The target is a HEPN domain-containing protein from an unclassified Bacteroidota bacterium. Its binding site is a helical surface with many charged side chains.

Target sequence: MKEVRPQEWIEIAYSRLEDAQFLLVDERVRTGTAQVYFAVYYACRALLEEEDFYFERHASVTGNVGRVTRYRERLDTSFPTAMQYRREQCDYELFAPDPDDADRWCRKAERFIERAETLL

Starting antibody Fv: VH: QVQLQQSGAELVKPGASVKISCKASGYNFLMYSINWVKQRPGKGLEWIGQISSYSGYTNYNGKFKGKATLTADKSSSTAYMQFSSLTSEDSAVYFCARSRGLILLYFDYWGQGTTLTVSS VL: DIQMTQTTSSLSASLGDRVSISCRASQDISKYLNWYQQKPDGTVKLLIHYADTLASGVPSRFSGSGFGTDYSLTITNLEQEDIATYFCQQDRTSPFTFGAGTKLEIK

A model of the two together, with the target as the first chain:
């Protein structure tokens, strides 16, 4: 049994974000937004597991990054829960985000992941 | 020990094609993108395009679309830029440079540059 | 395309000085602005990304600032090794454009 290391979660996060960028360029905004969320989620997982916090639910992963004092001043800790909300809207509410908004979220996600990687 | 080693100087005639290589070492080639930048004396720097080492996805500066073709060989950790229909305007130093992803393009390591001279 | 303007093409200063290099974008780039140093031998090094984030291994006497369209690179306590040309570059919108460069010389 092999434990996934925090850096490996960061690698998965970047892979998901590349998928997001490809989907957004192909005008698949709903699916692309979901991949932005997953990219951010995996970065949050890396940060929490670096501090030995393990959560089973996605909402607990995204919701608890801001509670770890080490990260409050170094990251936009409200961004993960915002992306969770946007993914949920895409999944359940017949919602398609504005492509310009999705582009901004994708950029913010890469910046979030880059900062997360430097904090490990 | 990150290194991007570029192929040597090229002297070619107008109308010819050339292929410049950029061999990566000291890092996981698949986790970074390769960008190409043109520098003419007194003209500053121009971004040519990028290639994902992971997926092969490319994005070009429209000025270089149809002129430059970017490829990558995962097995040799080498990126390539091929020019076609060369003119004297293509005489320049060409750099490869890596970025962490496809969206935020800041280039943390650069190759040494390859001088291309197009002369009749 | 977003035009990046470095109005000062060359700059002369003394060792130990504080210098600032300006970069202006033709439209809001929301801090998606990077700074590079090109030494006389042609080698290029990242100094700053996202307007004010210092790249790994870069001395703290380098700093960046700005928002919107106006950005600057500041070098304090100038050293001989700082002889170089400094370029800004935006990564907000493709194509990702560079300023023309500011050449720094030490008197």

Numbering runs sequentially along each chain, rather than by an antibody scheme. Every structure and binding outcome here is predicted, not measured. Each variant is compared with its parent, the best design so far.

## Variant 1

Q: What does heavy-chain Y54R/L105A do?

A: Predicted binding improves, and this becomes the parent. In CDR-H2, Y54 only grazes target E18, whereas R54 hydrogen-bonds to target S15 and forms a salt bridge with D19. Heavy-chain 105 makes no lasting contact either way. A positive charge beside an acidic patch plausibly explains the gain, though neither mutation is tested alone.

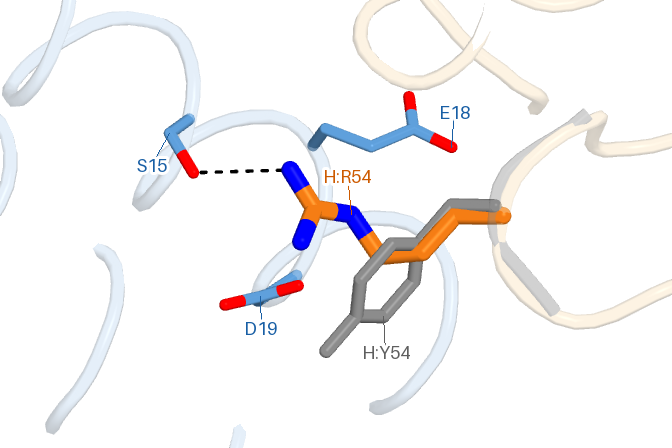
Heavy-chain Y54R near target S15, E18 and D19, with the old side chain gray, the new one orange and target residues blue. These views use one predicted model apiece and draw its polar contacts as dashes; a bond that most other predictions lack is treated as absent in the text.

## Variant 2

Q: How does heavy-chain G101F with light-chain T93S fare?

A: It underperforms badly in silico. In CDR-H3, G101 brushes target E18 and Q21, while F101 packs against Y14, L17, Q21 and E110. Light-chain 93 stays off the target. The added packing does not explain the loss.

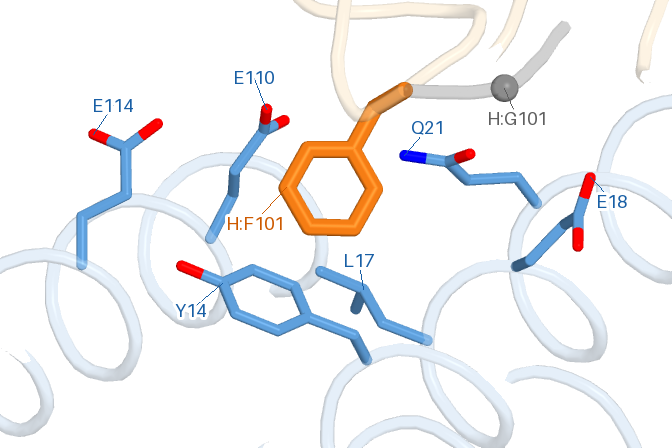
Heavy-chain G101F with target Y14, L17, Q21 and E110.

## Variant 3

Q: What about heavy-chain G101F alone?

A: Predicted affinity falls sharply, with no reliable pose. The phenylalanine is enough to harm this parent, perhaps because its loop needs glycine's small size or flexibility.

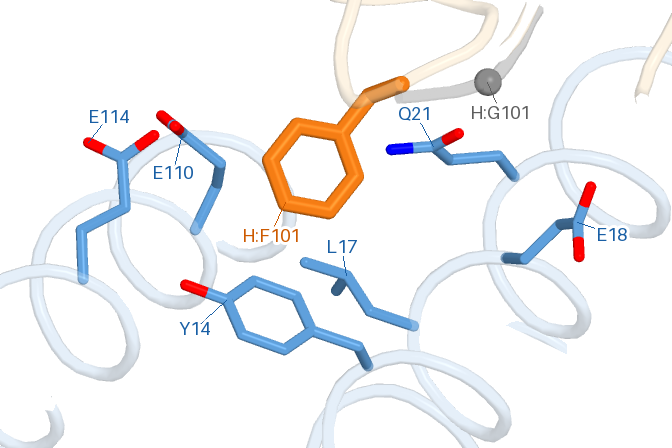
Heavy-chain G101F with target Y14, L17, E18 and Q21.

## Variant 4

Q: What follows from heavy-chain S52K with light-chain D91V?

A: The model finds it much less likely to bind and cannot place it confidently. In the parent, heavy-chain S52 hydrogen-bonds to target E18, and light-chain D91 makes a backbone hydrogen bond with target R107. Lysine may be too long, or valine may disturb CDR-L3.

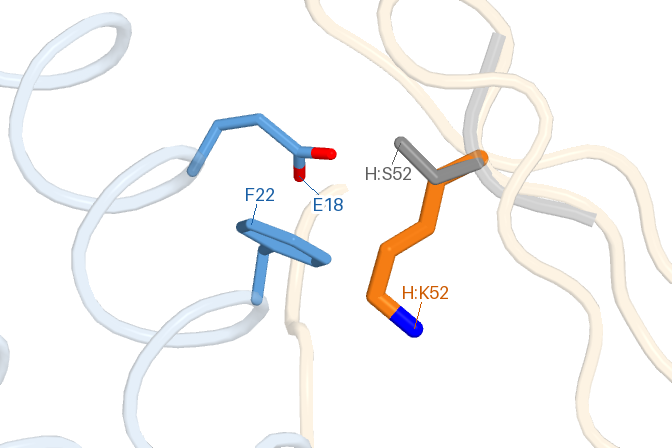
Heavy-chain S52K beside target E18 and F22.

## Variant 5

Q: What does light-chain Y50F change?

A: Predicted binding is essentially unchanged, and the parent stays. Either CDR-L2 ring packs against target R111, so the hydroxyl seems dispensable.

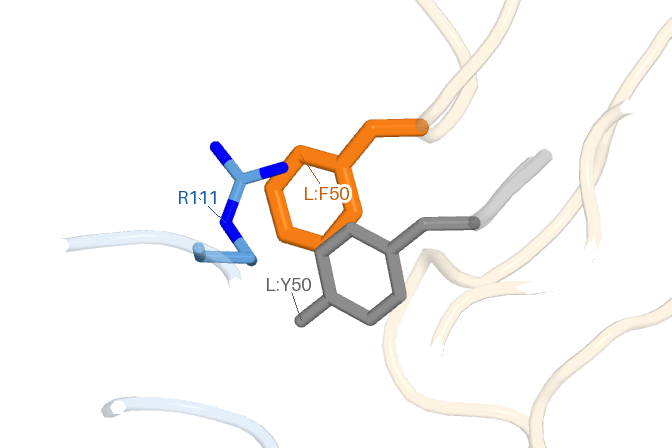
Light-chain Y50F beside target R111.

## Variant 6

Q: How does heavy-chain I103F/L104S compare?

A: It is predicted to weaken binding. F103 keeps isoleucine's packing against target Q21, V25 and R107, but trades L24 for C106. S104 hydrogen-bonds to target E110, giving up leucine's packing on L17, Q21 and R107. Both positions lose backbone hydrogen bonds with target Q21, which may account for the drop.

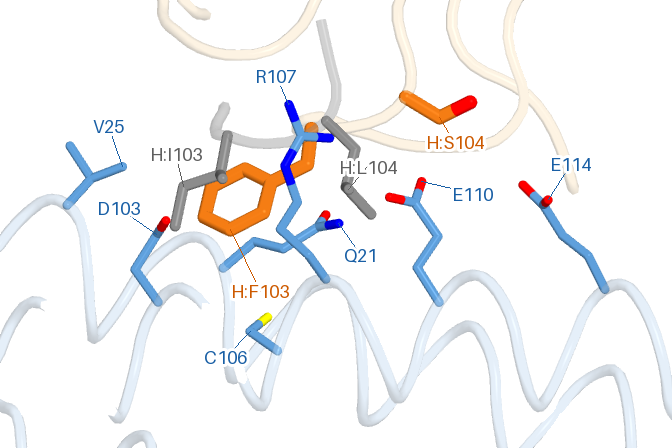
Heavy-chain I103F/L104S with target Q21, V25, C106, R107 and E110.

## Variant 7

Q: What happens with heavy-chain R54T/I103H?

A: Predicted binding is greatly reduced, and the pose is uncertain. Threonine cannot form arginine's salt bridge with target D19, and histidine is more polar than the isoleucine lying against target L24 and V25. Either could be responsible.

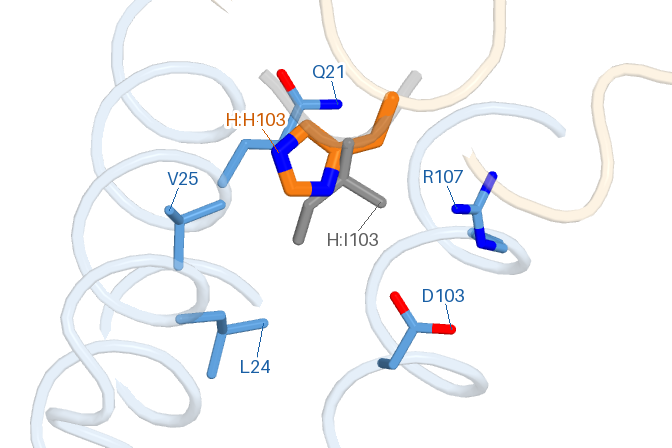
Heavy-chain I103H with target Q21, L24, V25 and R107.

## Variant 8

Q: What is the effect of heavy-chain L102F?

A: Predicted affinity rises, making this the parent. L102 packs against target F22 and V25, with a backbone hydrogen bond to Q21. F102 instead packs against target E18 and Q21, with a backbone hydrogen bond to E110. Heavy-chain R54 gains packing on target S15 and E18, and heavy-chain I103 on target E110. The larger ring may reseat CDR-H3.

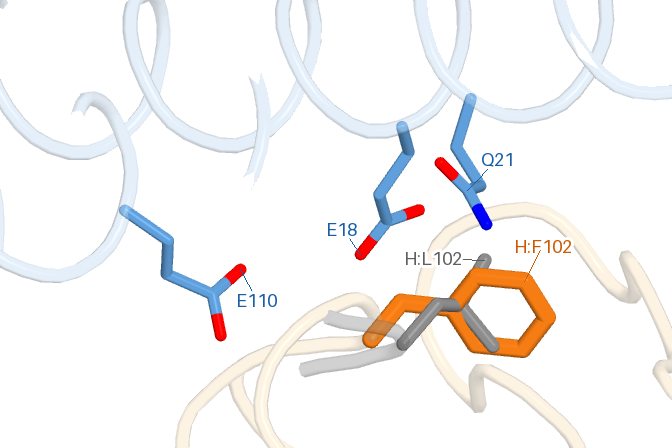
Heavy-chain L102F with target E18, Q21 and E110.

## Variant 9

Q: Where does heavy-chain R54N/Y106H land?

A: It performs about like the parent in silico and is not kept. R54's salt bridges, now with target E11 and E18, give way to a faint contact with S15. H106 retains tyrosine's hydrogen bond to target E114 but not its packing. Heavy-chain R100 also loses its bridge to target E11. These bridges may matter less than they appear to.

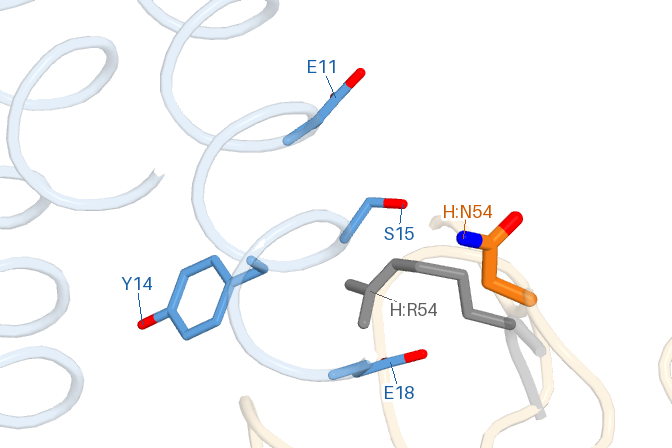
Heavy-chain R54N with target E11, S15 and E18.

## Variant 10

Q: What comes of heavy-chain G101D with light-chain S94H?

A: Predicted binding drops steeply, with no dependable pose. Heavy-chain G101 sits near target Y14, E110 and E114, so aspartate could be repelled by the glutamates. Light-chain S94 only skims target R107, and histidine's share of the loss is unknown.

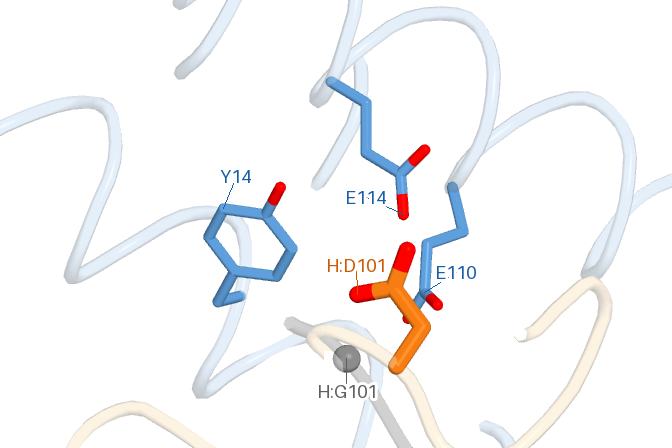
Heavy-chain G101D near target Y14, E110 and E114.

## Variant 11

Q: How does heavy-chain R100Y/L104M perform?

A: It is far less likely to bind, by the model, which settles on no clear pose. Tyrosine cannot reproduce R100's salt bridges with target E11 and E117. Methionine replaces a leucine packed against target R107, E110 and R111. Either change could unsettle the loop.

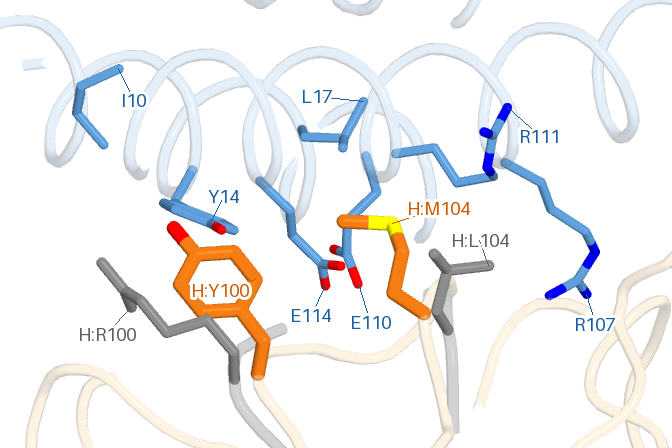
Heavy-chain R100Y/L104M with target Y14, R107, E110 and R111.

## Variant 12

Q: What does heavy-chain G101F/L104S do?

A: It outperforms the parent in silico and replaces it. Where glycine hardly makes contact, F101 packs against target Y14, L17, E110 and E114. S104 exchanges leucine's packing for hydrogen bonds to target R107 and E110.

The pose shifts. Heavy-chain M31 gains target Y14, heavy-chain S52 gains target F22, and heavy-chain R54 swaps target E11 for D19. Heavy-chain R54's packing and S55's hydrogen bond with target E18 are lost.

Both mutations appeared in earlier variants with reduced predicted binding. The small serine may make room for the ring, or heavy-chain F102 may have changed what the loop accepts.

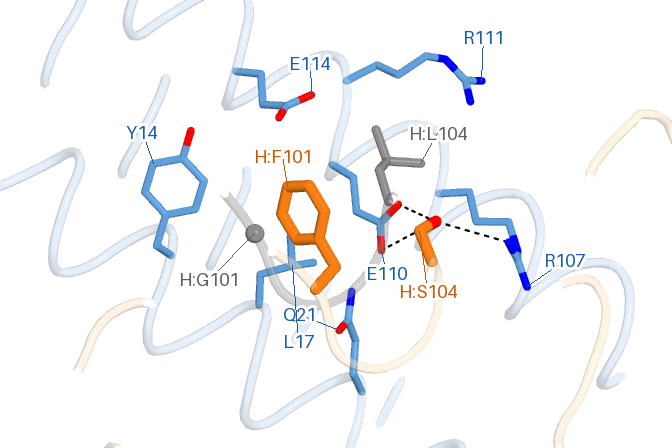
Heavy-chain G101F/L104S with target Y14, L17, R107, E110 and E114.

## Variant 13

Q: What about heavy-chain L30T with light-chain T93S?

A: Predicted affinity holds about level, so the parent remains. Neither position, in CDR-H1 or CDR-L3, touches the target consistently before or after.

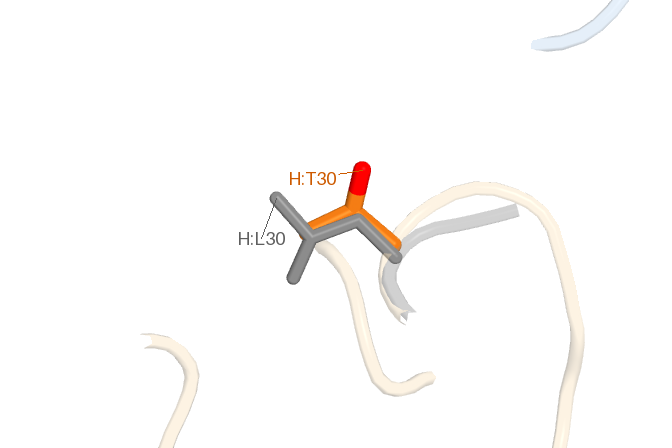
Heavy-chain L30T, with no target residue close enough to draw.

## Variant 14

Q: What results from heavy-chain Y57F/I103D?

A: It is predicted to weaken binding severely, leaving no trustworthy pose. Y57 packs against target F22 and D26 and hydrogen-bonds to both, using F22's backbone; phenylalanine lacks the hydroxyl for this. Aspartate puts a charge where I103 packs against target Q21, L24 and R107. Both are plausible costs.

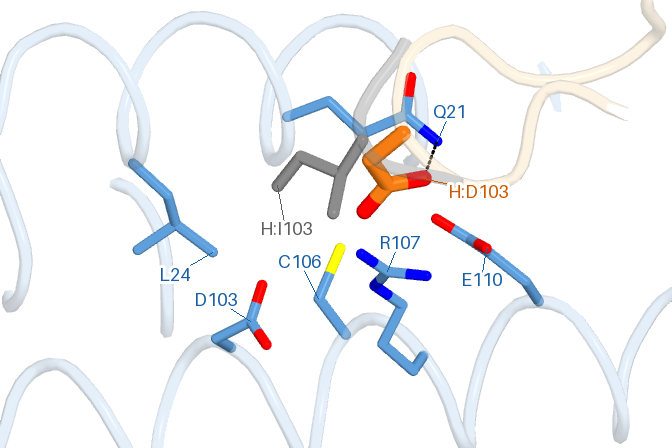
Heavy-chain I103D with target Q21, L24, D103 and R107.

## Variant 15

Q: How does heavy-chain S104T with light-chain R92Y fare?

A: Predicted affinity falls a long way. Heavy-chain T104 preserves the hydrogen bonds to target R107 and E110. Light-chain Y92 keeps a backbone hydrogen bond with target R107 but loses arginine's salt bridges to D100 and D103. Heavy-chain R54, Y57 and I103 also shed contacts. The missing bridges are a likely cause, though threonine's extra methyl could contribute.

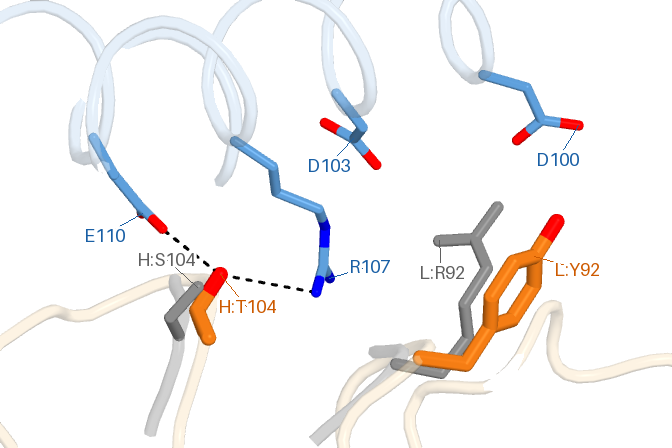
Light-chain R92Y and heavy-chain S104T with target D100, D103, R107 and E110.

## What the target favors

Variant 12 is the best overall, carrying heavy-chain Y54R/G101F/L102F/L104S/L105A. Its predicted binding far exceeds that of the starting design, and its modelled interface is confident.

Final sequence: VH: QVQLQQSGAELVKPGASVKISCKASGYNFLMYSINWVKQRPGKGLEWIGQISSRSGYTNYNGKFKGKATLTADKSSSTAYMQFSSLTSEDSAVYFCARSRFFISAYFDYWGQGTTLTVSS VL: DIQMTQTTSSLSASLGDRVSISCRASQDISKYLNWYQQKPDGTVKLLIHYADTLASGVPSRFSGSGFGTDYSLTITNLEQEDIATYFCQQDRTSPFTFGAGTKLEIK

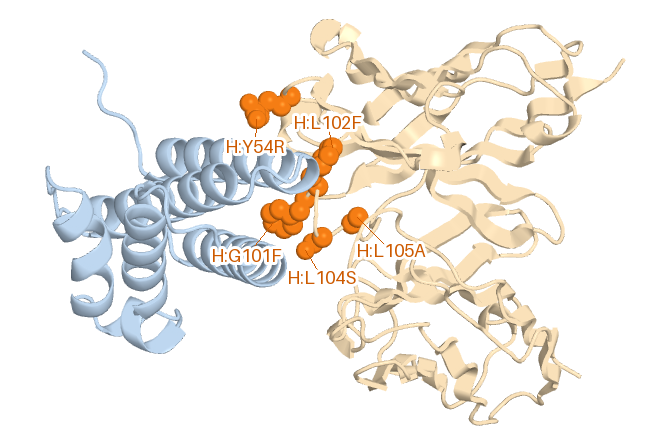
The final complex, with the target pale blue, the binder pale orange and side chains that differ from the start as orange spheres.

The predictions favor a CDR-H3 with a hydrophobic core and a small polar neighbor. Heavy-chain F101 covers target Y14 and L17, heavy-chain F102 and I103 meet target Q21, F22 and L24, and heavy-chain S104 hydrogen-bonds to target R107 and E110. F101 is favored only in the company of F102 and S104.

Around this core, the model favors polar partners for acidic residues: light-chain R92 for target D100 and D103, heavy-chain Y57 for target D26, and heavy-chain S52 and R54 for target E18 and D19. Heavy-chain 54 appears more forgiving, since a variant with asparagine there holds level. Light-chain Y32 and D91 help hold target R107.

The predictions argue against aspartate at heavy-chain 101, polar or bulkier replacements for heavy-chain I103, lysine at heavy-chain 52, and loss of heavy-chain R100 or light-chain R92. These cautions all come from paired mutations, so each is provisional.